Reading a minibinder's interface with inosose dehydratase

The surface this binder covers on bacterial inosose dehydratase combines exposed strands, neighbouring helices rich in nonpolar side chains, and an arginine-rich loop near the start of the chain. The binder has 65 residues. All structures and binding effects described here are predicted by computer; none is measured in a laboratory.

Target sequence: MRHDCARRRPPNTSTEQFEKDLPVLIAACRELADYAAQYGIVTSIENHGMHLQASERVRRLVLGVARPNFKTTIDVGNFVCVDEEPYFAVRDNLPFASFIHVKDFHRKPPAADPGEGWNRSSGGAWWRGAIAGHGDIDLPTIVRAIKASGYDGYLSLEFEGLEDPRLGCRIGLDNVKRYWREA

Starting binder: MKENLDGKILYFKIIIDGKIELDITLLIKDPNFEPPMPEFIRIVLGFEVYLPEVELENTIEFKPE

Structure prediction before any mutation:
């Protein structure tokens, strides 16, 4: 279950439901952050699970919690799943990032049904995991933006493609390290 | 797989009100600190907590130089 996502059960990702849920999310995450602060622990929430995946929804939660040890884990690829362009979503959320997942996807427009092995975005586009650097996300530009922002945290290279995971991670890691050096 | 880490990273999932699942990452600056997990979270917050039992082979954390 690779996409074991933050989700609402039963599913309801409407703006109306999110507005109702946001105060509950803020209260819970603030309590977690305040307790974790006693141990010097930074907590963060990832853009994942459709309900809390769009960049603005994540920003509203982080800003609402308003704690220095509550930040976001940016997964640069997961914005594709909600039809956001990764560069703009990453740029807007970088000020709040404590941890970054670097992932790549192959993408196709809604009309170009690729058959089995692909996932649908909220708007009906197609995506599937790619080796970082081989997909359709502009990772060199995104990594340049990450470095230019002064981000000094960790990167987590994630591979969700059909290739062997050790091969996908090796090639992907080499590419992301190269993008960082060249940035 | 972890490279150049000067702390440690823990992943877990919480379920709020039995309805909303969140993916939480803990960044711990002292690599030798062992928080009372998951009791730390269950006892204080009253949430259902799910932790991965096996490290994923498709993920590599590193701190860029």
């Amino acid at each position: 279950m690779r996409h074991d996502c933050a989700r609402r059960r039963p599913p309801n990702t409407s703006t109306e439901q999110f507005e109702k849920d946001l105060p509950v999310l803020i209260a819970a995450c603030r309590e977690l952050a305040d307790y974790a602060a006693q141990y010097g622990i930074v907590t963060s929430i990832e853009n994942h699970g459709m309900h809390l995946q769009a960049s603005e929804r994540v920003r509203r939660l982080v800003l609402g919690v308003a704690r220095p040890n509550f930040k976001t884990t940016i997964d640069v690829g997961n914005f594709v799943c909600v039809d956001e362009e990764p560069y703009f979503a990453v740029r807007d959320n970088l000020p709040f990032a404590s941890f970054i997942h670097v992932k790549d996807f192959h993408r196709k427009p809604p009309a170009a049904d690729p058959g089995e092995g692909w996932n649908r975005s909220s708007g009906g586009a197609w995506w599937r995991g790619a080796i970082a650097g081989h997909g359709d996300i502009d990772l060199p530009t995104i990594v340049r933006a990450i470095k230019a922002s002064g981000y000094d945290g960790y990167l987590s290279l994630e591979f969700e493609g059909l290739e062997d995971p050790r091969l996908g991670c090796r090639i992907g890691l080499d590419n992301v390290k190269r993008y960082w050096r060249e940035a | 797989m972890k490279e150049n880490l000067d702390g440690k990273i823990l992943y877990f999932k919480i379920i709020i009100d039995g309805k909303i699942e969140l993916d939480i990452t803990l960044l711990i600056k002292d690599p030798n600190f062992e928080p009372p997990m998951p009791e730390f979270i269950r006892i204080v917050l009253g949430f259902e907590v799910y932790l991965p039992e096996v490290e994923l082979e498709n993920t590599i954390e590193f701190k860029p130089e």

At the outset, the binder's second strand pairs with the target's backbone at V42, S44 and E46, and its fifth strand pairs at L155 and L157. Each mutant is compared with the template, meaning the best design so far. Substitutions are always in the binder.

Q: How do D to M at position 6 and I to R at position 20 change binding?

A: They erode predicted binding. The binder's loop residue D6 hydrogen-bonds to target Y154, and its second-strand I20 rests against target D21 and L25. Methionine lacks aspartate's polar group, and arginine brings charge beside a leucine. Either could matter, but the mutant cannot be placed reliably.

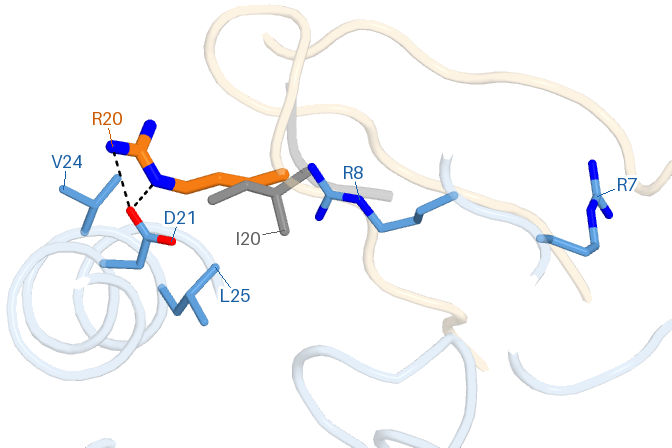
I to R at binder position 20, with the old side chain gray, the new one orange, and target residues including D21 and L25 blue. These views use one predicted model apiece and draw its polar contacts as dashes; the discussion ignores those that don't recur across predictions.

Q: Do L to W at position 22 and F to A at position 47 improve binding?

A: No, predicted binding is worse. In the template, second-strand L22 meets target L25 and I45, while fourth-strand F47 covers target A28. Tryptophan may crowd one site and alanine leave a gap at the other, though the mutant's position is uncertain.

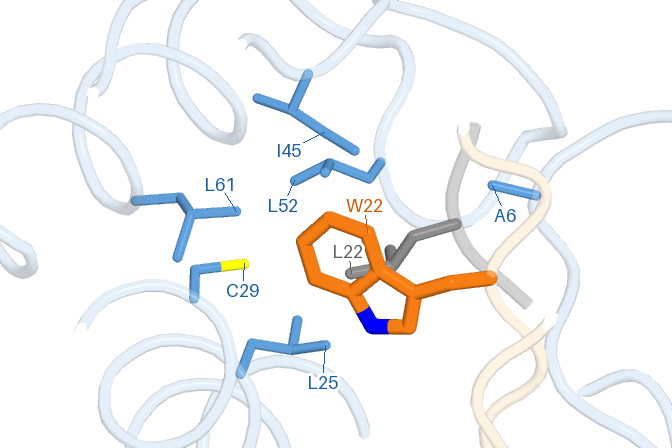
L to W at position 22, laid onto the earlier pose, near target L25, I45 and L52.

Q: Should G to V at position 7 with K to E at position 19 be considered a gain-of-binding variant?

A: Yes, the predicted gain is large, and this becomes the template. In the binder's loop, V7 leans on target Y154, replacing glycine's backbone hydrogen bond. On the second strand, K19 sits near target R8, a like charge. Glutamate plausibly relieves that repulsion, although it only grazes target R7 and R9 and the backbone bond to R9 is no longer seen. Neither substitution can take sole credit.

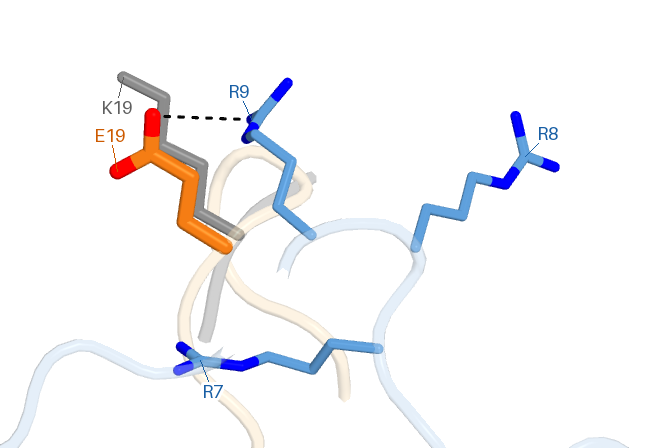
K to E at position 19, beside target R7, R8 and R9.

Q: Is D to T at position 6 with L to R at position 22 a gain-of-affinity pair?

A: No, predicted affinity falls sharply, with no dependable placement. The template's D6 makes a backbone hydrogen bond to target Y154, and its L22 touches target L25. Putting charge in that nonpolar spot is probably costly, though threonine may contribute.

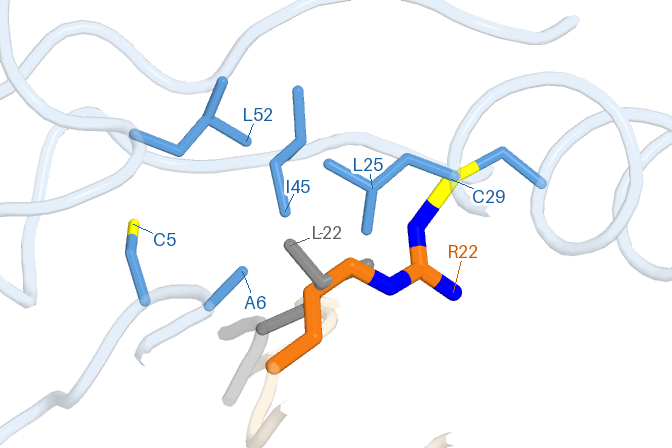
L to R at position 22, near target L25, C29 and I45.

Q: Do I to V at position 28 and P to V at position 52 strengthen binding?

A: Yes, predicted binding is much stronger, and both are carried forward. Second-strand V28 keeps isoleucine's contact with target I41, and neither residue at fourth-strand position 52 steadily touches the target. Elsewhere, binder I14 gains target L32 and binder L22 gains target L52, while other contacts lapse. The edited sites' contacts do not explain the gain; valine may simply suit a strand better than proline.

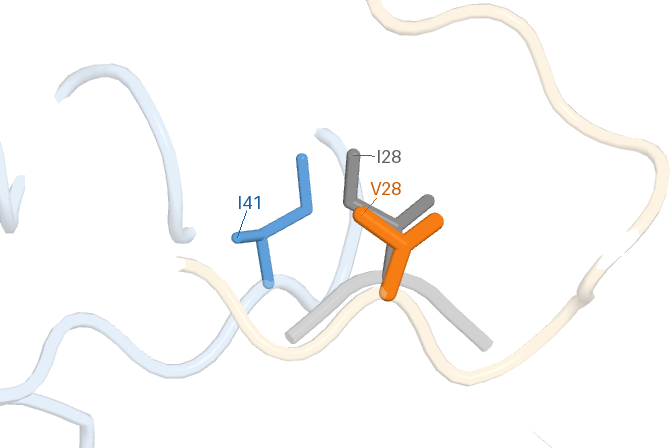
I to V at position 28, beside target I41.

Q: How do E to D at position 61 and F to L at position 62 change binding?

A: They greatly erode predicted binding, and the binder shifts. On its fifth strand, F62 pairs with the backbone of target L155 and lies against L155, L173 and K177. L62 loses these and meets target F99 instead, while D61 loses glutamate's faint contacts. The aromatic ring may help anchor this strand.

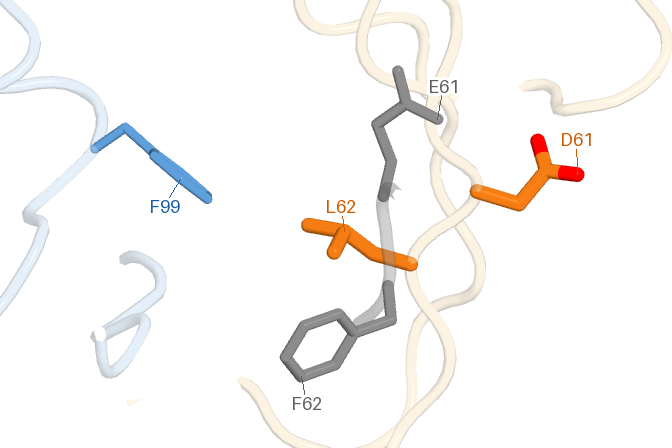
F to L at position 62 and E to D at position 61, with the old binder laid onto the new pose, near target F99.

Q: Do R to H at position 42 and N to R at position 58 improve binding?

A: No, predicted binding is far worse, and the placement is unreliable. The template's third-strand R42 touches target E31, an acid that the shorter, mostly neutral histidine would complement less well. Its loop residue N58 bonds to the backbone of target F159 and nestles against F159 and P165, where arginine may be too long.

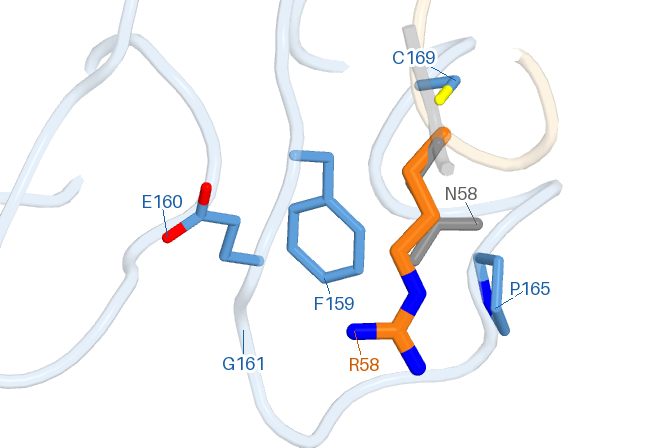
N to R at position 58, near target F159 and P165.

Q: Should L to F at position 5 with T to V at position 25 count as a gain-of-binding variant?

A: No, it is predicted to lose heavily. Binder loop position 5 touches target Y154 either way. Second-strand V25 still pairs with target S44, but loses threonine's hydrogen bond to target T73 and its contact with F99. Since valine is similar in shape, the missing hydroxyl is a likely, though unisolated, cause.

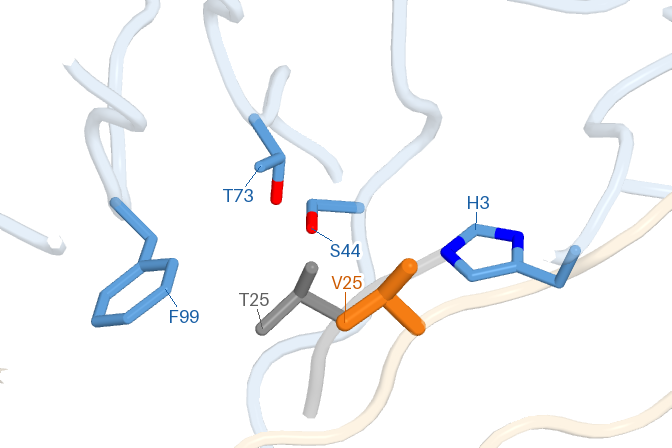
T to V at position 25, near target S44, T73 and F99.

Q: Is E to D at position 21 with N to L at position 58 a gain-of-affinity pair?

A: No, computed affinity drops steeply, and no trustworthy arrangement emerges. The template's second-strand E21 forms salt bridges with target R7 and R9, which the shorter aspartate may struggle to reach. Leucine, like arginine earlier, may fit the turn beside target F159 less well than asparagine.

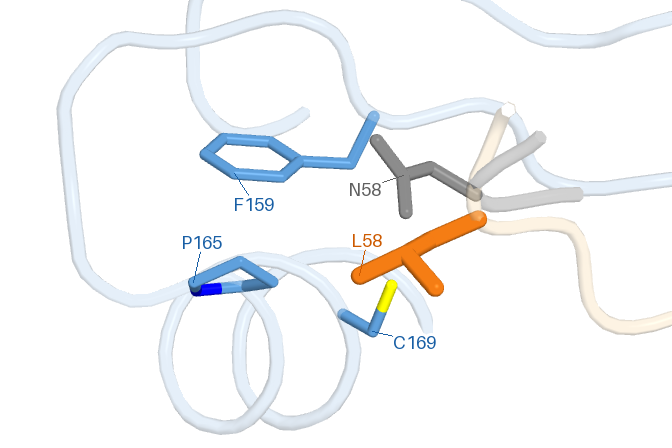
N to L at position 58, near target F159, P165 and C169.

Q: Do E to R at position 61 and E to M at position 65 strengthen binding?

A: No, predicted binding gets much weaker. R61 loses glutamate's light contact with target F99, L155 and S156, and the binder's last residue only brushes target W180 either way. Farther off, binder Y11 loses target F99 and H101. The small local changes leave so large a drop unexplained.

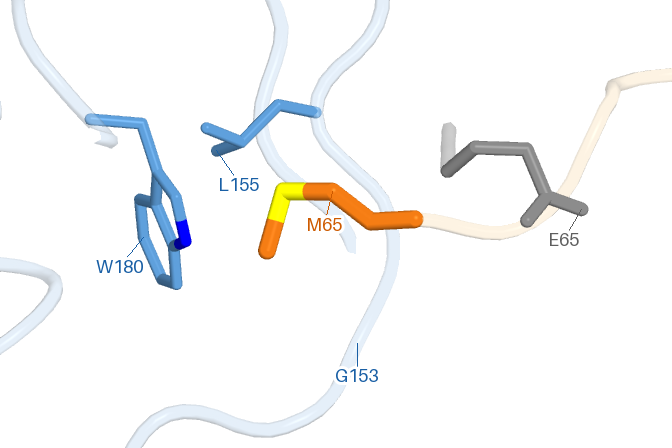
E to M at position 65, with the old binder laid onto the new pose, near target W180.

Q: What do L to N at position 27 and I to H at position 60 do to binding?

A: They severely erode predicted binding, leaving the binder's position in doubt. The template's L27 pairs with target V42 and touches S98; its I60 pairs with target L157 and touches C169 and L173. Both paired strands receive a more polar residue, which may pack less well.

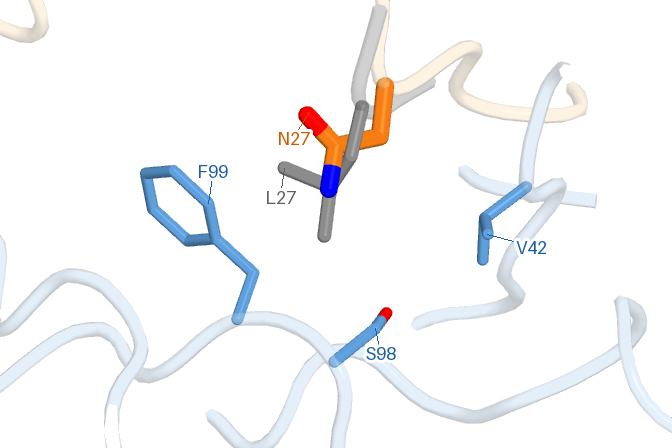
L to N at position 27, near target V42, S98 and F99.

Q: Do V to Y at position 7 and L to K at position 45 improve binding?

A: No, predicted binding is worse. Y7 touches target Y154 just as valine does. In another binder loop, L45 covers target V24 and A27, whereas K45 keeps only A27. A charged side chain probably suits this nonpolar helix face poorly.

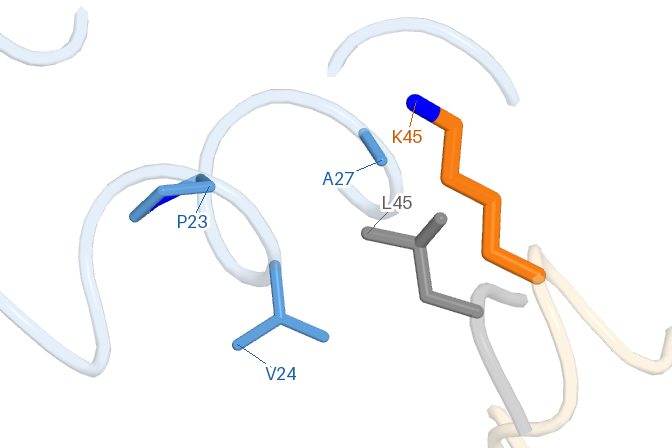
L to K at position 45, near target V24 and A27.

Q: Should E to F at position 21 with L to A at position 27 be considered a gain-of-binding variant?

A: No, the predicted loss is large. F21 keeps the backbone bond to target R7 and touches R9, but cannot form salt bridges. A27 loses the pairing with target V42 and the S98 contact, merely skimming F99. Alongside the earlier mutants, this suggests that position 21 needs both charge and reach, and position 27 nonpolar bulk.

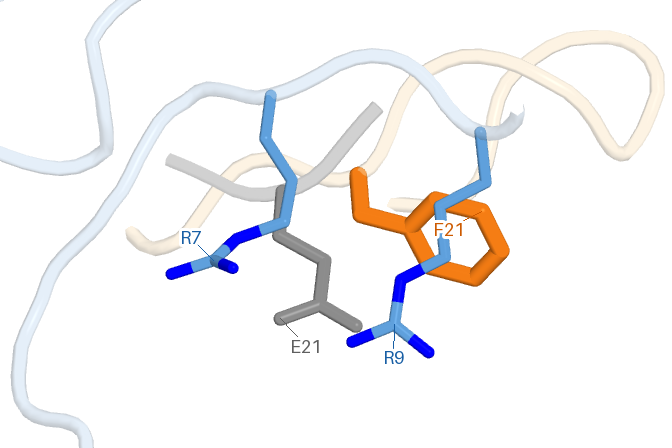
E to F at position 21, beside target R7 and R9.

Q: Is L to F at position 26 with L to F at position 51 a gain-of-affinity pair?

A: No, predicted affinity is reduced. Second-strand F26 keeps target I41 and T43 and adds L32, which fourth-strand position 51 touches before and after. Binder R42 loses target E31. The contacts give no clear reason, although the rings might crowd each other around L32.

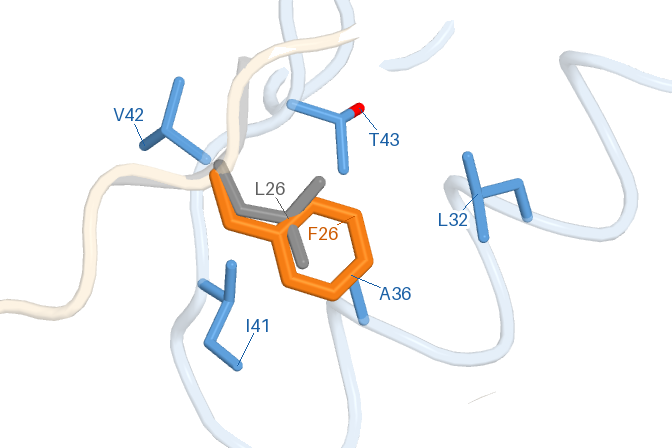
L to F at position 26, near target L32, I41 and T43.

Q: Do I to V at position 60 and P to L at position 64 strengthen binding?

A: No, predicted binding becomes far weaker. V60 retains the pairing with target L157 and the C169 contact but no longer reaches L173. In the binder's tail, L64 keeps target L155 and W180 and adds K177. Valine may underfill its site, or the tail may miss proline's rigidity.

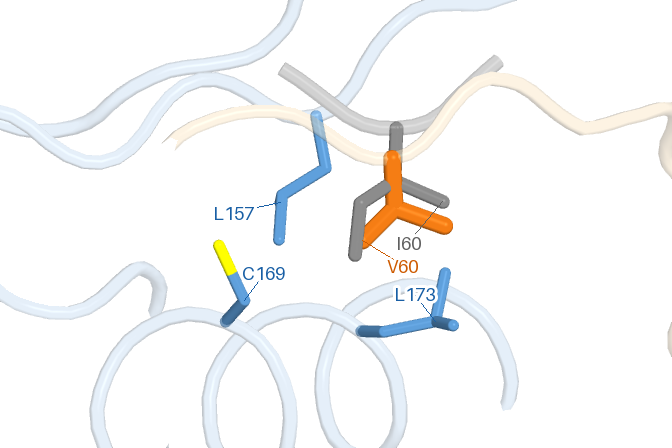
I to V at position 60, near target L157, C169 and L173.

Q: How do I to V at position 14 and I to Y at position 60 change binding?

A: They erode predicted binding markedly. First-strand V14 still touches target L32. Y60 keeps target L157 and L173 but loses C169, and binder Y11 leaves target F99 and H101. With histidine, valine and tyrosine all appearing in poorer mutants, position 60 seems to prefer isoleucine's size and shape, though none is tested alone.

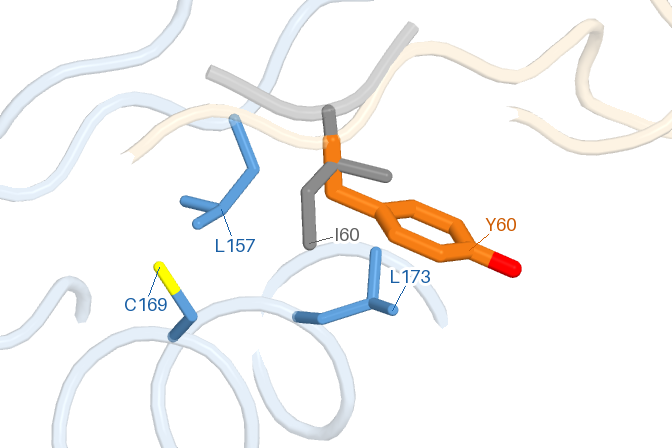
I to Y at position 60, near target L157, C169 and L173.

Q: Do V to E at position 7 and F to I at position 47 improve binding?

A: Yes, predicted binding improves, and both substitutions are kept. E7 retains valine's contact with target Y154 and adds a backbone hydrogen bond to it. I47 touches target V24, as phenylalanine does, and binder I14 gains target A28. The added bond may help, but it does not involve glutamate's charge, and the credit cannot be divided.

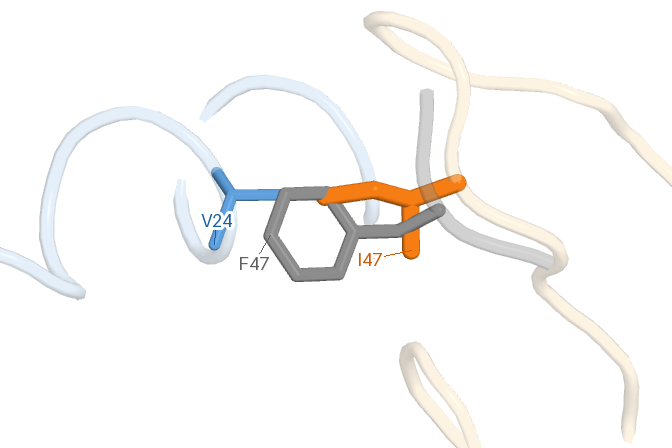
F to I at position 47, beside target V24.

This last mutant is the best design overall, with a confidently modelled interface and far better predicted binding than the start. It carries G to E at position 7, K to E at 19, I to V at 28, F to I at 47 and P to V at 52.

Final binder: MKENLDEKILYFKIIIDGEIELDITLLVKDPNFEPPMPEFIRIVLGIEVYLVEVELENTIEFKPE

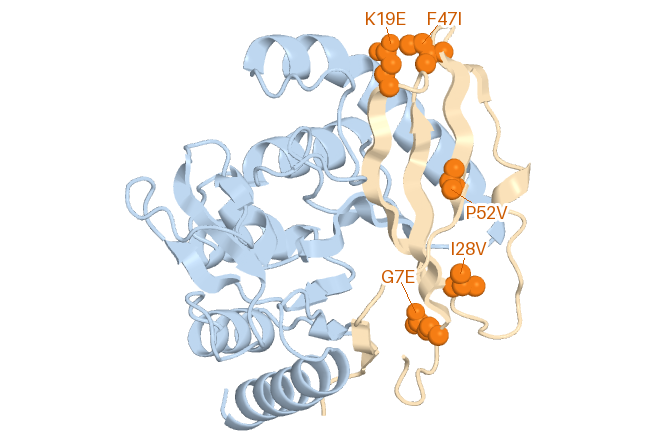
The final complex, with the target pale blue, the binder pale orange, and side chains that differ from the start as orange spheres.

What does this target want from a binder? Since substitutions come in pairs, preferences at single positions remain inferences. The predictions favor backbone pairing along both target strands, at V42 to E46 and at L155 to L157. On the binder's second strand, they favor leucines at 22, 26 and 27, threonine at 25 to hydrogen-bond with target T73, and glutamates at 19 and 21, which in the final model form salt bridges with target R8 and R9. In and around the fifth strand, they favor N58 beside target F159, I60 and F62 against target L173, and P64 against target W180. Aliphatic binder residues at 14, 45, 47 and 51 suit the target helix running from V24 to L32.

The predictions discourage charge against nonpolar patches, a positive residue facing the arginine loop, and changes of size at well-fitted sites, where even a conservative swap can accompany a large loss.